# Designing a minibinder for a phage head-tail connector protein

The target was a phage gp6-like head-tail connector protein from Pseudomonadota.

Target sequence: MSTVALGDAKAHLNVEHSDDDTYIQGLIDAAEDHVAQYLNRDLPWKDDLGQEVSVPASVIAAIKLLIGTLYEVRETTVVGTIVSEVPAFTHLLAPYRVDWGI

Starting binder sequence: HHHSDSEKEETRELKKILRRQLERANALLEEIREEIGDEDLENIVEAAIDTIEEALKTEDNDYLKLAITIIQRMFDIVEEFIEENQ

Modelled complex:
């Protein structure tokens, strides 16, 4: 199950019809996979006690922002490069990032 | 080659929009700091400010348009969180 529900994504996008539901779900899945890879964590992740952590507001914001940006520019595939270099995404996500090597 | 007077005029108009967004973001950040004190909301607005300031340094109209869209969505997200915490 995704961290951002289809209904919540549609509310953010202001989309009331269901014609794009499969497409929007695909954007949610891609956005969450990209964010999880950047963080080097599962979404949601677990704390040191093995308890599931409520996903921080900054991470939810980044996921919604990525979904909205991808939906707006439907016919381009360059968003990934822009996302990695735009402060909007890196500032929201960096505090929760886990280093790969150590 | 694409630096006609029309394109330079569009750049000026896009940057006007970004500067208005910057004023809004600064005002919103101060409001959050004084009345709410939520670090997550402050971080989102600070990221928006940094994005606007970076965009203002470019002359790429396609990037300027993208930045305007991103910033408006960031404002919408912040307002959603504020409403949920009210």

Nothing was measured in the lab: every structure and every effect described here was predicted by a computer model.

## 1. Position 77

Mutating isoleucine 77 to proline in the binder's third helix was disfavored by the calculation, and the starting design remained the parent sequence. The isoleucine had rested against target His12, Ala61, Lys64 and Leu65. Proline probably both shrank that hydrophobic contact and distorted the helix, and no reliable complex emerged.

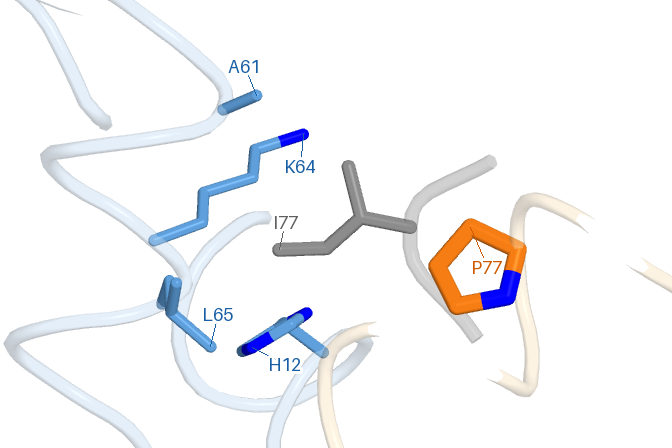
Isoleucine 77 (old side chain, gray) to proline (new, orange), with target His12, Ala61, Lys64 and Leu65 in blue. Throughout, dashed lines are the polar contacts of just the one model drawn; the text goes by what most predictions agree on, which may be fewer bonds.

## 2. Position 73

Changing arginine 73 to aspartate made binding less likely, by the model. This third-helix arginine had formed a salt bridge with target Glu72 and a hydrogen bond to the target's Gly68 backbone. The variant could not be placed with confidence, perhaps because aspartate brought a negative charge near that glutamate.

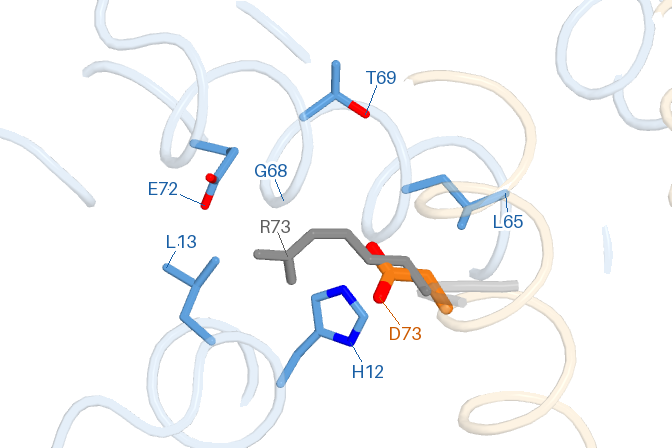
Arginine 73 to aspartate, with target Gly68 and Glu72.

## 3. Positions 51 and 74

The calculation strongly disfavored threonine 51 to valine paired with methionine 74 to valine, leaving the binding mode uncertain. Valine lacks the hydroxyl with which the second-helix threonine bonded to the target's Ala88 backbone. It is also shorter than the third-helix methionine, which reached target Leu65 and Ala88. Either loss could have mattered.

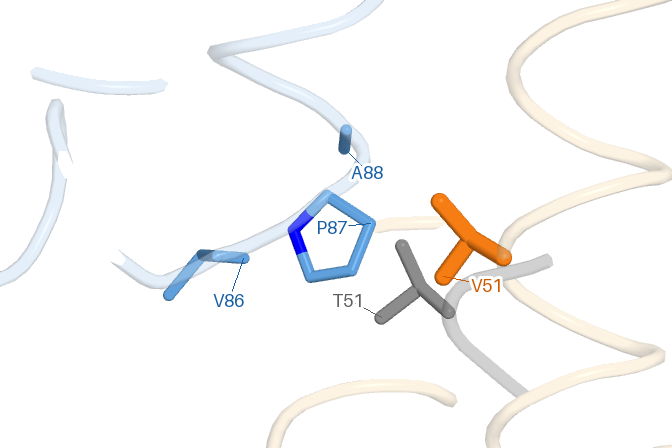
Threonine 51 to valine, with target Val86, Pro87 and Ala88.

## 4. Positions 73 and 80

With arginine 73 to alanine and glutamate 80 to glutamine, the model found binding much less likely and gave no dependable pose. Binder Glu80, on the third helix, had hydrogen-bonded to target His12 and paired with target Lys64. Removing its charge along with the arginine's side chain eliminated two salt bridges, plausibly leaving too little polar anchoring.

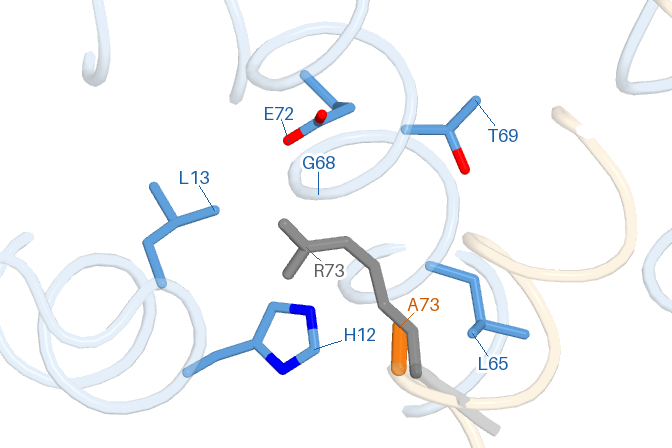
Arginine 73 to alanine, with target His12, Gly68 and Glu72.

## 5. Positions 50, 70, 73 and 77

Aspartate 50 to alanine, isoleucine 70 to valine, arginine 73 to tyrosine and isoleucine 77 to phenylalanine were together disfavored by the calculation. Alanine could not reproduce the aspartate's hydrogen bond to target His91, valine trimmed a side chain touching target Leu65 and Thr69, and the two rings may have crowded the third helix's contact face. No trustworthy complex was available to distinguish these possibilities.

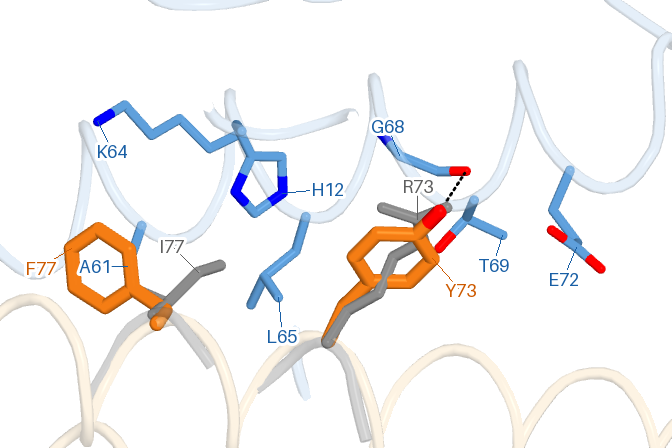
Arginine 73 to tyrosine and isoleucine 77 to phenylalanine, with target His12, Lys64, Leu65 and Glu72.

## 6. Positions 47 and 73

A variant combining alanine 47 to asparagine with arginine 73 to lysine was less likely to bind, by the model, and its placement was unresolved. The second-helix alanine had sat against target Ala88, where a larger, polar group may fit poorly. Lysine kept the positive charge, though not the arginine's hydrogen-bonding geometry.

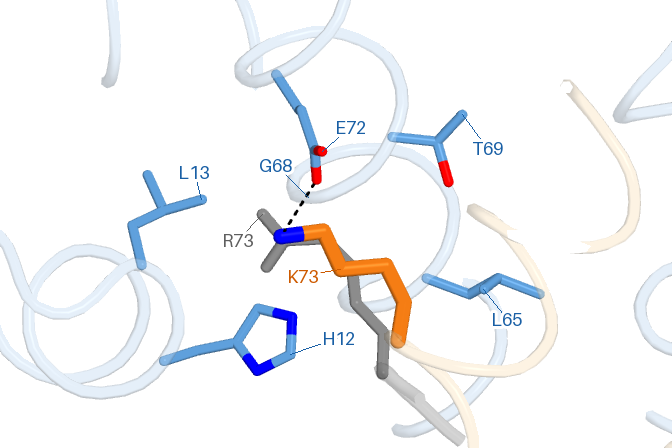
Arginine 73 to lysine, with target Gly68 and Glu72.

## 7. Positions 40, 47, 66 and 81

Introducing aspartate 40 to serine, alanine 47 to isoleucine, leucine 66 to proline and phenylalanine 81 to arginine was heavily disfavored by the calculation. Binder Asp40 and Phe81 had both touched target Ala57, while binder Leu66 only grazed the target. A proline in the third helix and extra bulk beside target Ala88 were plausible culprits, but no convincing pose was found.

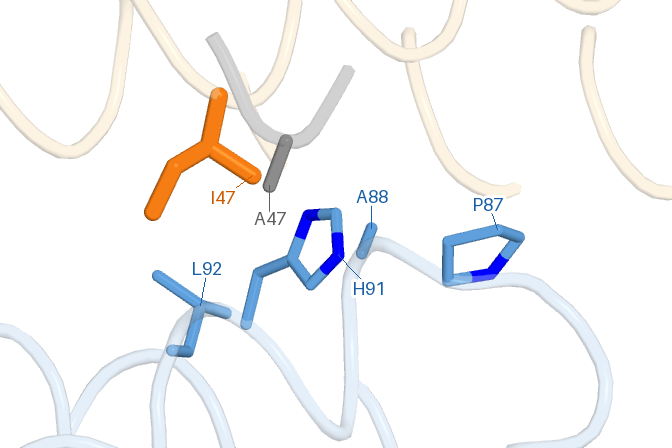
Alanine 47 to isoleucine, with target Ala88, His91 and Leu92.

## 8. Positions 70 and 77

Isoleucine 70 to aspartate with isoleucine 77 to alanine made binding far less likely, by the model, which could not settle on a complex. Both isoleucines had contacted target Leu65. Putting a charge on one side of that leucine and cutting back the packing on the other probably spoiled a hydrophobic patch.

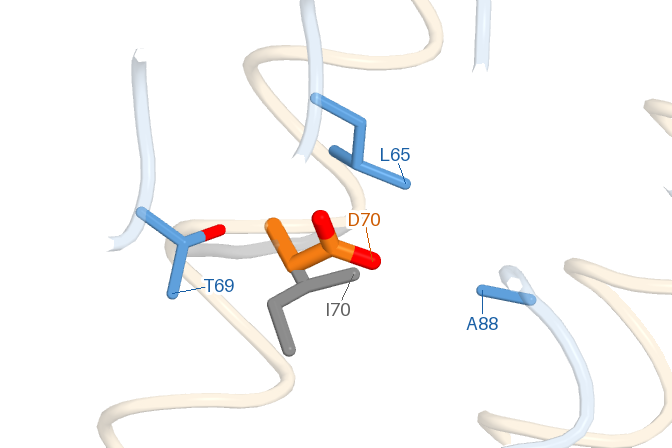
Isoleucine 70 to aspartate, laid onto the parent's pose, with target Leu65, Thr69 and Ala88.

## 9. Positions 69 and 73

Threonine 69 to isoleucine with arginine 73 to glutamine was favored by the calculation and became the parent sequence. On the third helix, the isoleucine kept the threonine's contact with target Glu72 and added target Thr69. The glutamine gave up the arginine's bonds, instead hydrogen-bonding to target His12 and lying against target Leu65 and Gly68. The salt bridge was thus dispensable in this pairing, although either mutation could have driven the gain.

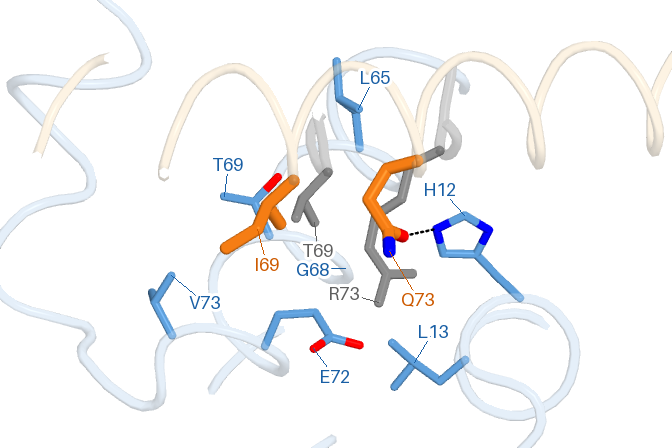
Arginine 73 to glutamine and threonine 69 to isoleucine, with target His12, Leu65, Gly68, Thr69 and Glu72.

## 10. Positions 47, 50, 80 and 81

Combining alanine 47 to methionine, aspartate 50 to serine, glutamate 80 to glutamine and phenylalanine 81 to tyrosine left the binder much less likely to bind, by the model. The methionine extended from target Ala88 to His91 and Leu92. However, the serine lost the hydrogen bond to target His91, the glutamine the salt bridge to target Lys64, and the tyrosine the contact with target Ala57. Extra packing apparently did not compensate.

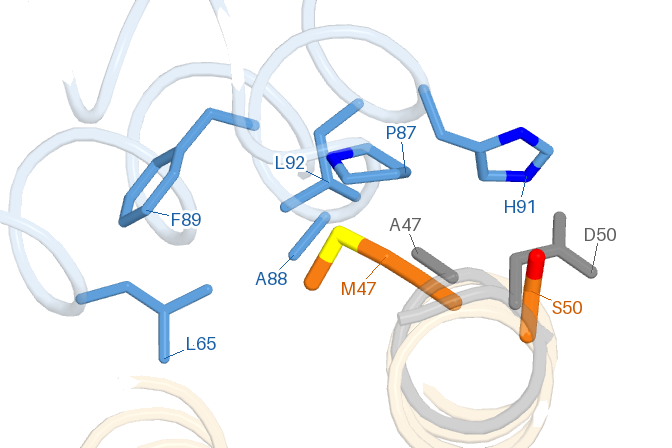
Alanine 47 to methionine and aspartate 50 to serine, with target Ala88, His91 and Leu92.

## 11. Positions 73 and 80

The calculation disfavored glutamine 73 to leucine together with glutamate 80 to aspartate. The leucine lay against target Leu65, Gly68 and Thr69 but could not hydrogen-bond to target His12. The aspartate, one carbon shorter, no longer reached target Lys64, suggesting that length mattered there as well as charge.

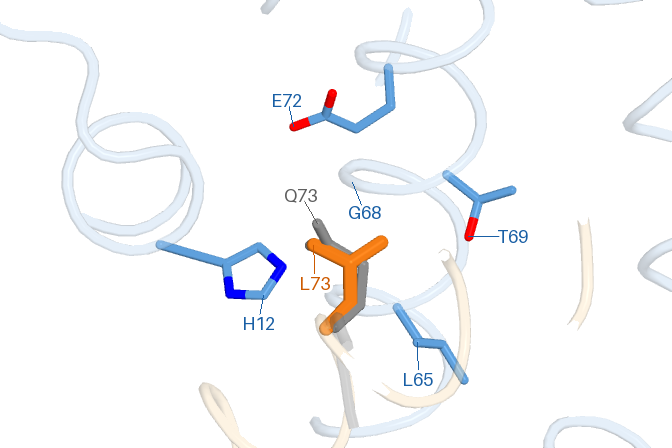
Glutamine 73 to leucine, with target His12, Leu65, Gly68 and Thr69.

## 12. Positions 69 and 81

Binding became far less likely, by the model, with isoleucine 69 to tryptophan and phenylalanine 81 to tyrosine. Tryptophan may have been too bulky for the isoleucine's place against target Thr69 and Glu72, and the tyrosine had already failed to hold target Ala57 in variant 10. The pose was too uncertain to test either idea.

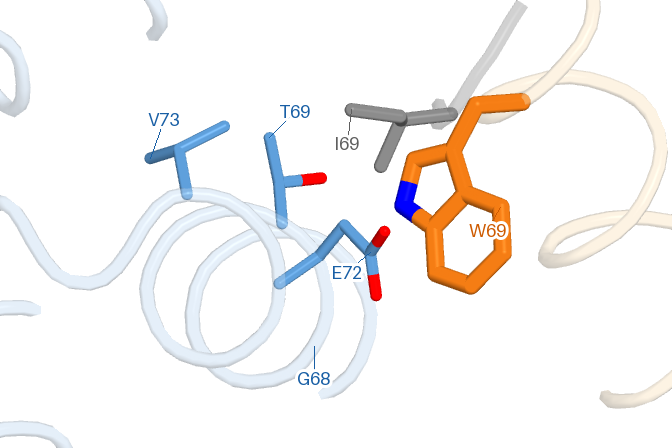
Isoleucine 69 to tryptophan, with target Thr69 and Glu72.

## 13. Position 54

Glutamate 54 to histidine, on the second helix, was favored by the calculation and carried forward. Both side chains leaned on target Pro87, while binder Tyr63 gained a hydrogen bond to the target's Glu85 backbone. A ring may sit better on proline, and removing a negative charge near that target glutamate may also have helped.

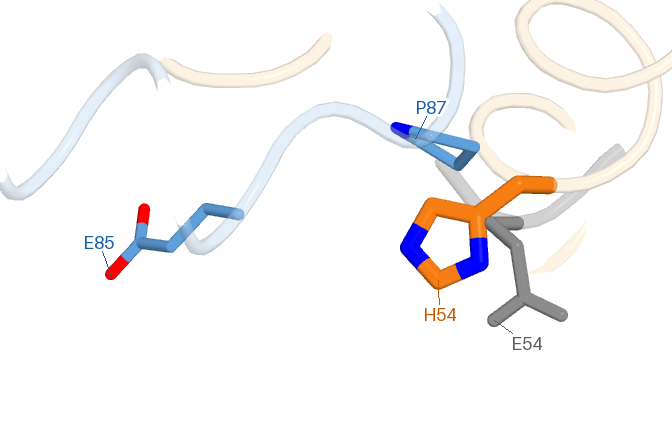
Glutamate 54 to histidine, with target Glu85 and Pro87.

## 14. Positions 47 and 80

Alanine 47 to phenylalanine plus glutamate 80 to glutamine was strongly disfavored by the calculation, with no credible docking. The alanine now sat against target His91 and Leu92, probably with little room for a ring. The glutamine again removed the charge that paired with target Lys64.

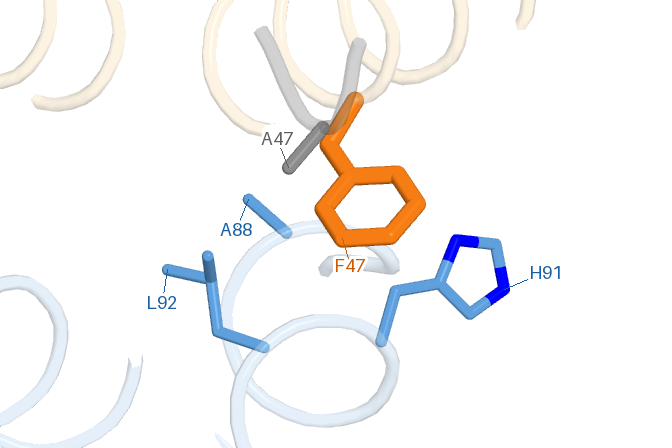
Alanine 47 to phenylalanine, with target Ala88, His91 and Leu92.

## 15. Positions 44 and 74

Isoleucine 44 to valine with methionine 74 to leucine made binding much more likely, by the model, and gave the new parent sequence. The second-helix valine kept target Leu92 but released Ala61, and the leucine kept target Leu65 but released Ala88. Meanwhile, binder Ala47, Thr51 and Tyr63 gained packing against target Ala88, Pro87 and Val86, respectively. More compact side chains may have let the surfaces settle closer.

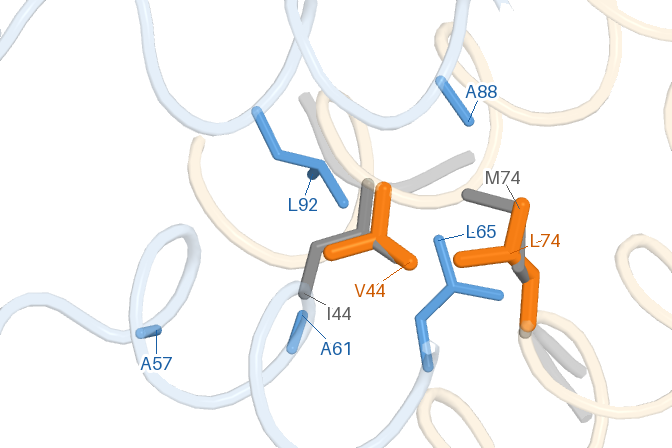
Methionine 74 to leucine and isoleucine 44 to valine, with target Ala61, Leu65, Ala88 and Leu92.

## 16. Positions 24, 26, 70 and 81

Arginine 24 to glutamate, asparagine 26 to phenylalanine, isoleucine 70 to alanine and phenylalanine 81 to methionine were jointly favored by the calculation, and all were kept. The first two, on the first helix, made no lasting target contact. The alanine only brushed target Leu65, Thr69 and Val86, where isoleucine had packed, and the methionine kept just a faint contact with target Ala57. Binder Leu66 and Gln73 picked up target Ile82 and Thr69, respectively, while binder Tyr63 lost target Val86. These contacts did not clearly explain the gain.

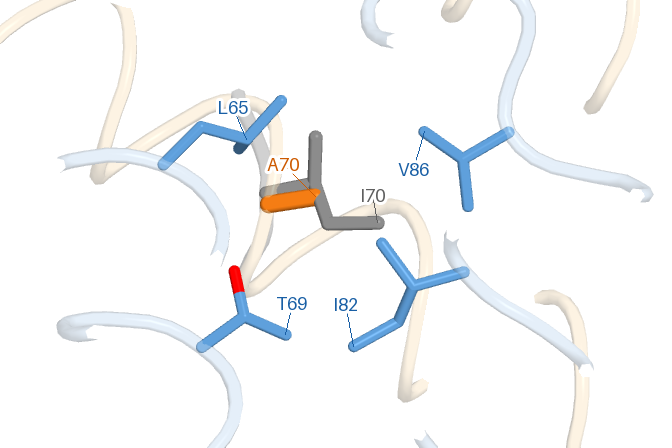
Isoleucine 70 to alanine, with target Leu65, Thr69, Ile82 and Val86.

## 17. Positions 66 and 74

Leucine 66 to lysine with leucine 74 to lysine was far less likely to bind, by the model, so the parent sequence stood. The first leucine had packed against target Thr81 and Ile82, the second against target Leu65. No reliable complex formed, probably because charges would have been buried against largely nonpolar surfaces.

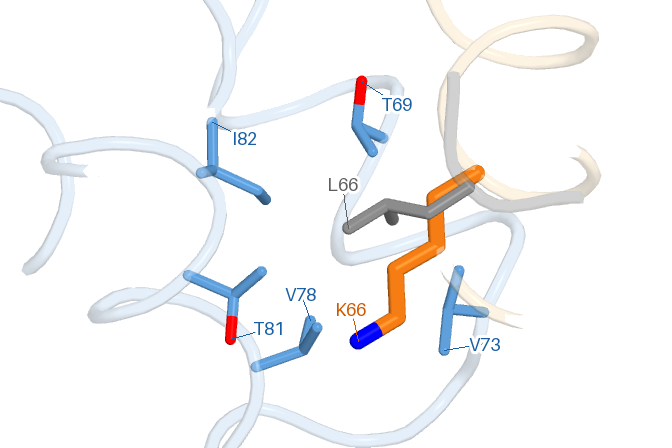
Leucine 66 to lysine, laid onto the parent's pose, with target Thr81 and Ile82.

## What the predictions favor against this target

Variant 16 was the best design, with a confidently modelled interface and a much higher predicted likelihood of binding than the start.

Final binder sequence: HHHSDSEKEETRELKKILRRQLEEAFALLEEIREEIGDEDLENVVEAAIDTIEHALKTEDNDYLKLAIIAIQQLFDIVEEMIEENQ

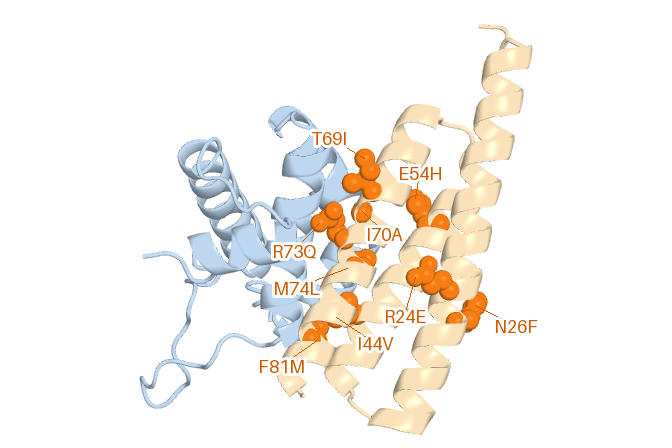
The final complex, with the target pale blue, the binder pale orange and side chains that differ from the start as orange spheres.

Most mutations were tested in groups, so individual preferences are largely inferred. On the binder's third helix, the predictions favor medium-sized hydrophobic residues: Leu74 and Ile77 on target Leu65, Ile69 on target Thr69 and Glu72, and Leu66 on target Thr81 and Ile82. Beside these, they favor polar side chains with enough reach: binder Gln73 and Glu80 for target His12, with the glutamate also pairing with target Lys64. Binder Tyr63 adds a bond to the target's Glu85 backbone.

On the second helix, they favor compact Val44 and Ala47, the latter against target Ala88, His91 and Leu92. Binder His54 suits target Pro87, while binder Asp50 and Thr51 hydrogen-bond to target His91 and the Ala88 backbone, respectively.

The predictions argue against helix prolines, charges on hydrophobic patches, enlarging binder position 47, large rings at 69, 73 or 77, and shortening or neutralizing binder Glu80.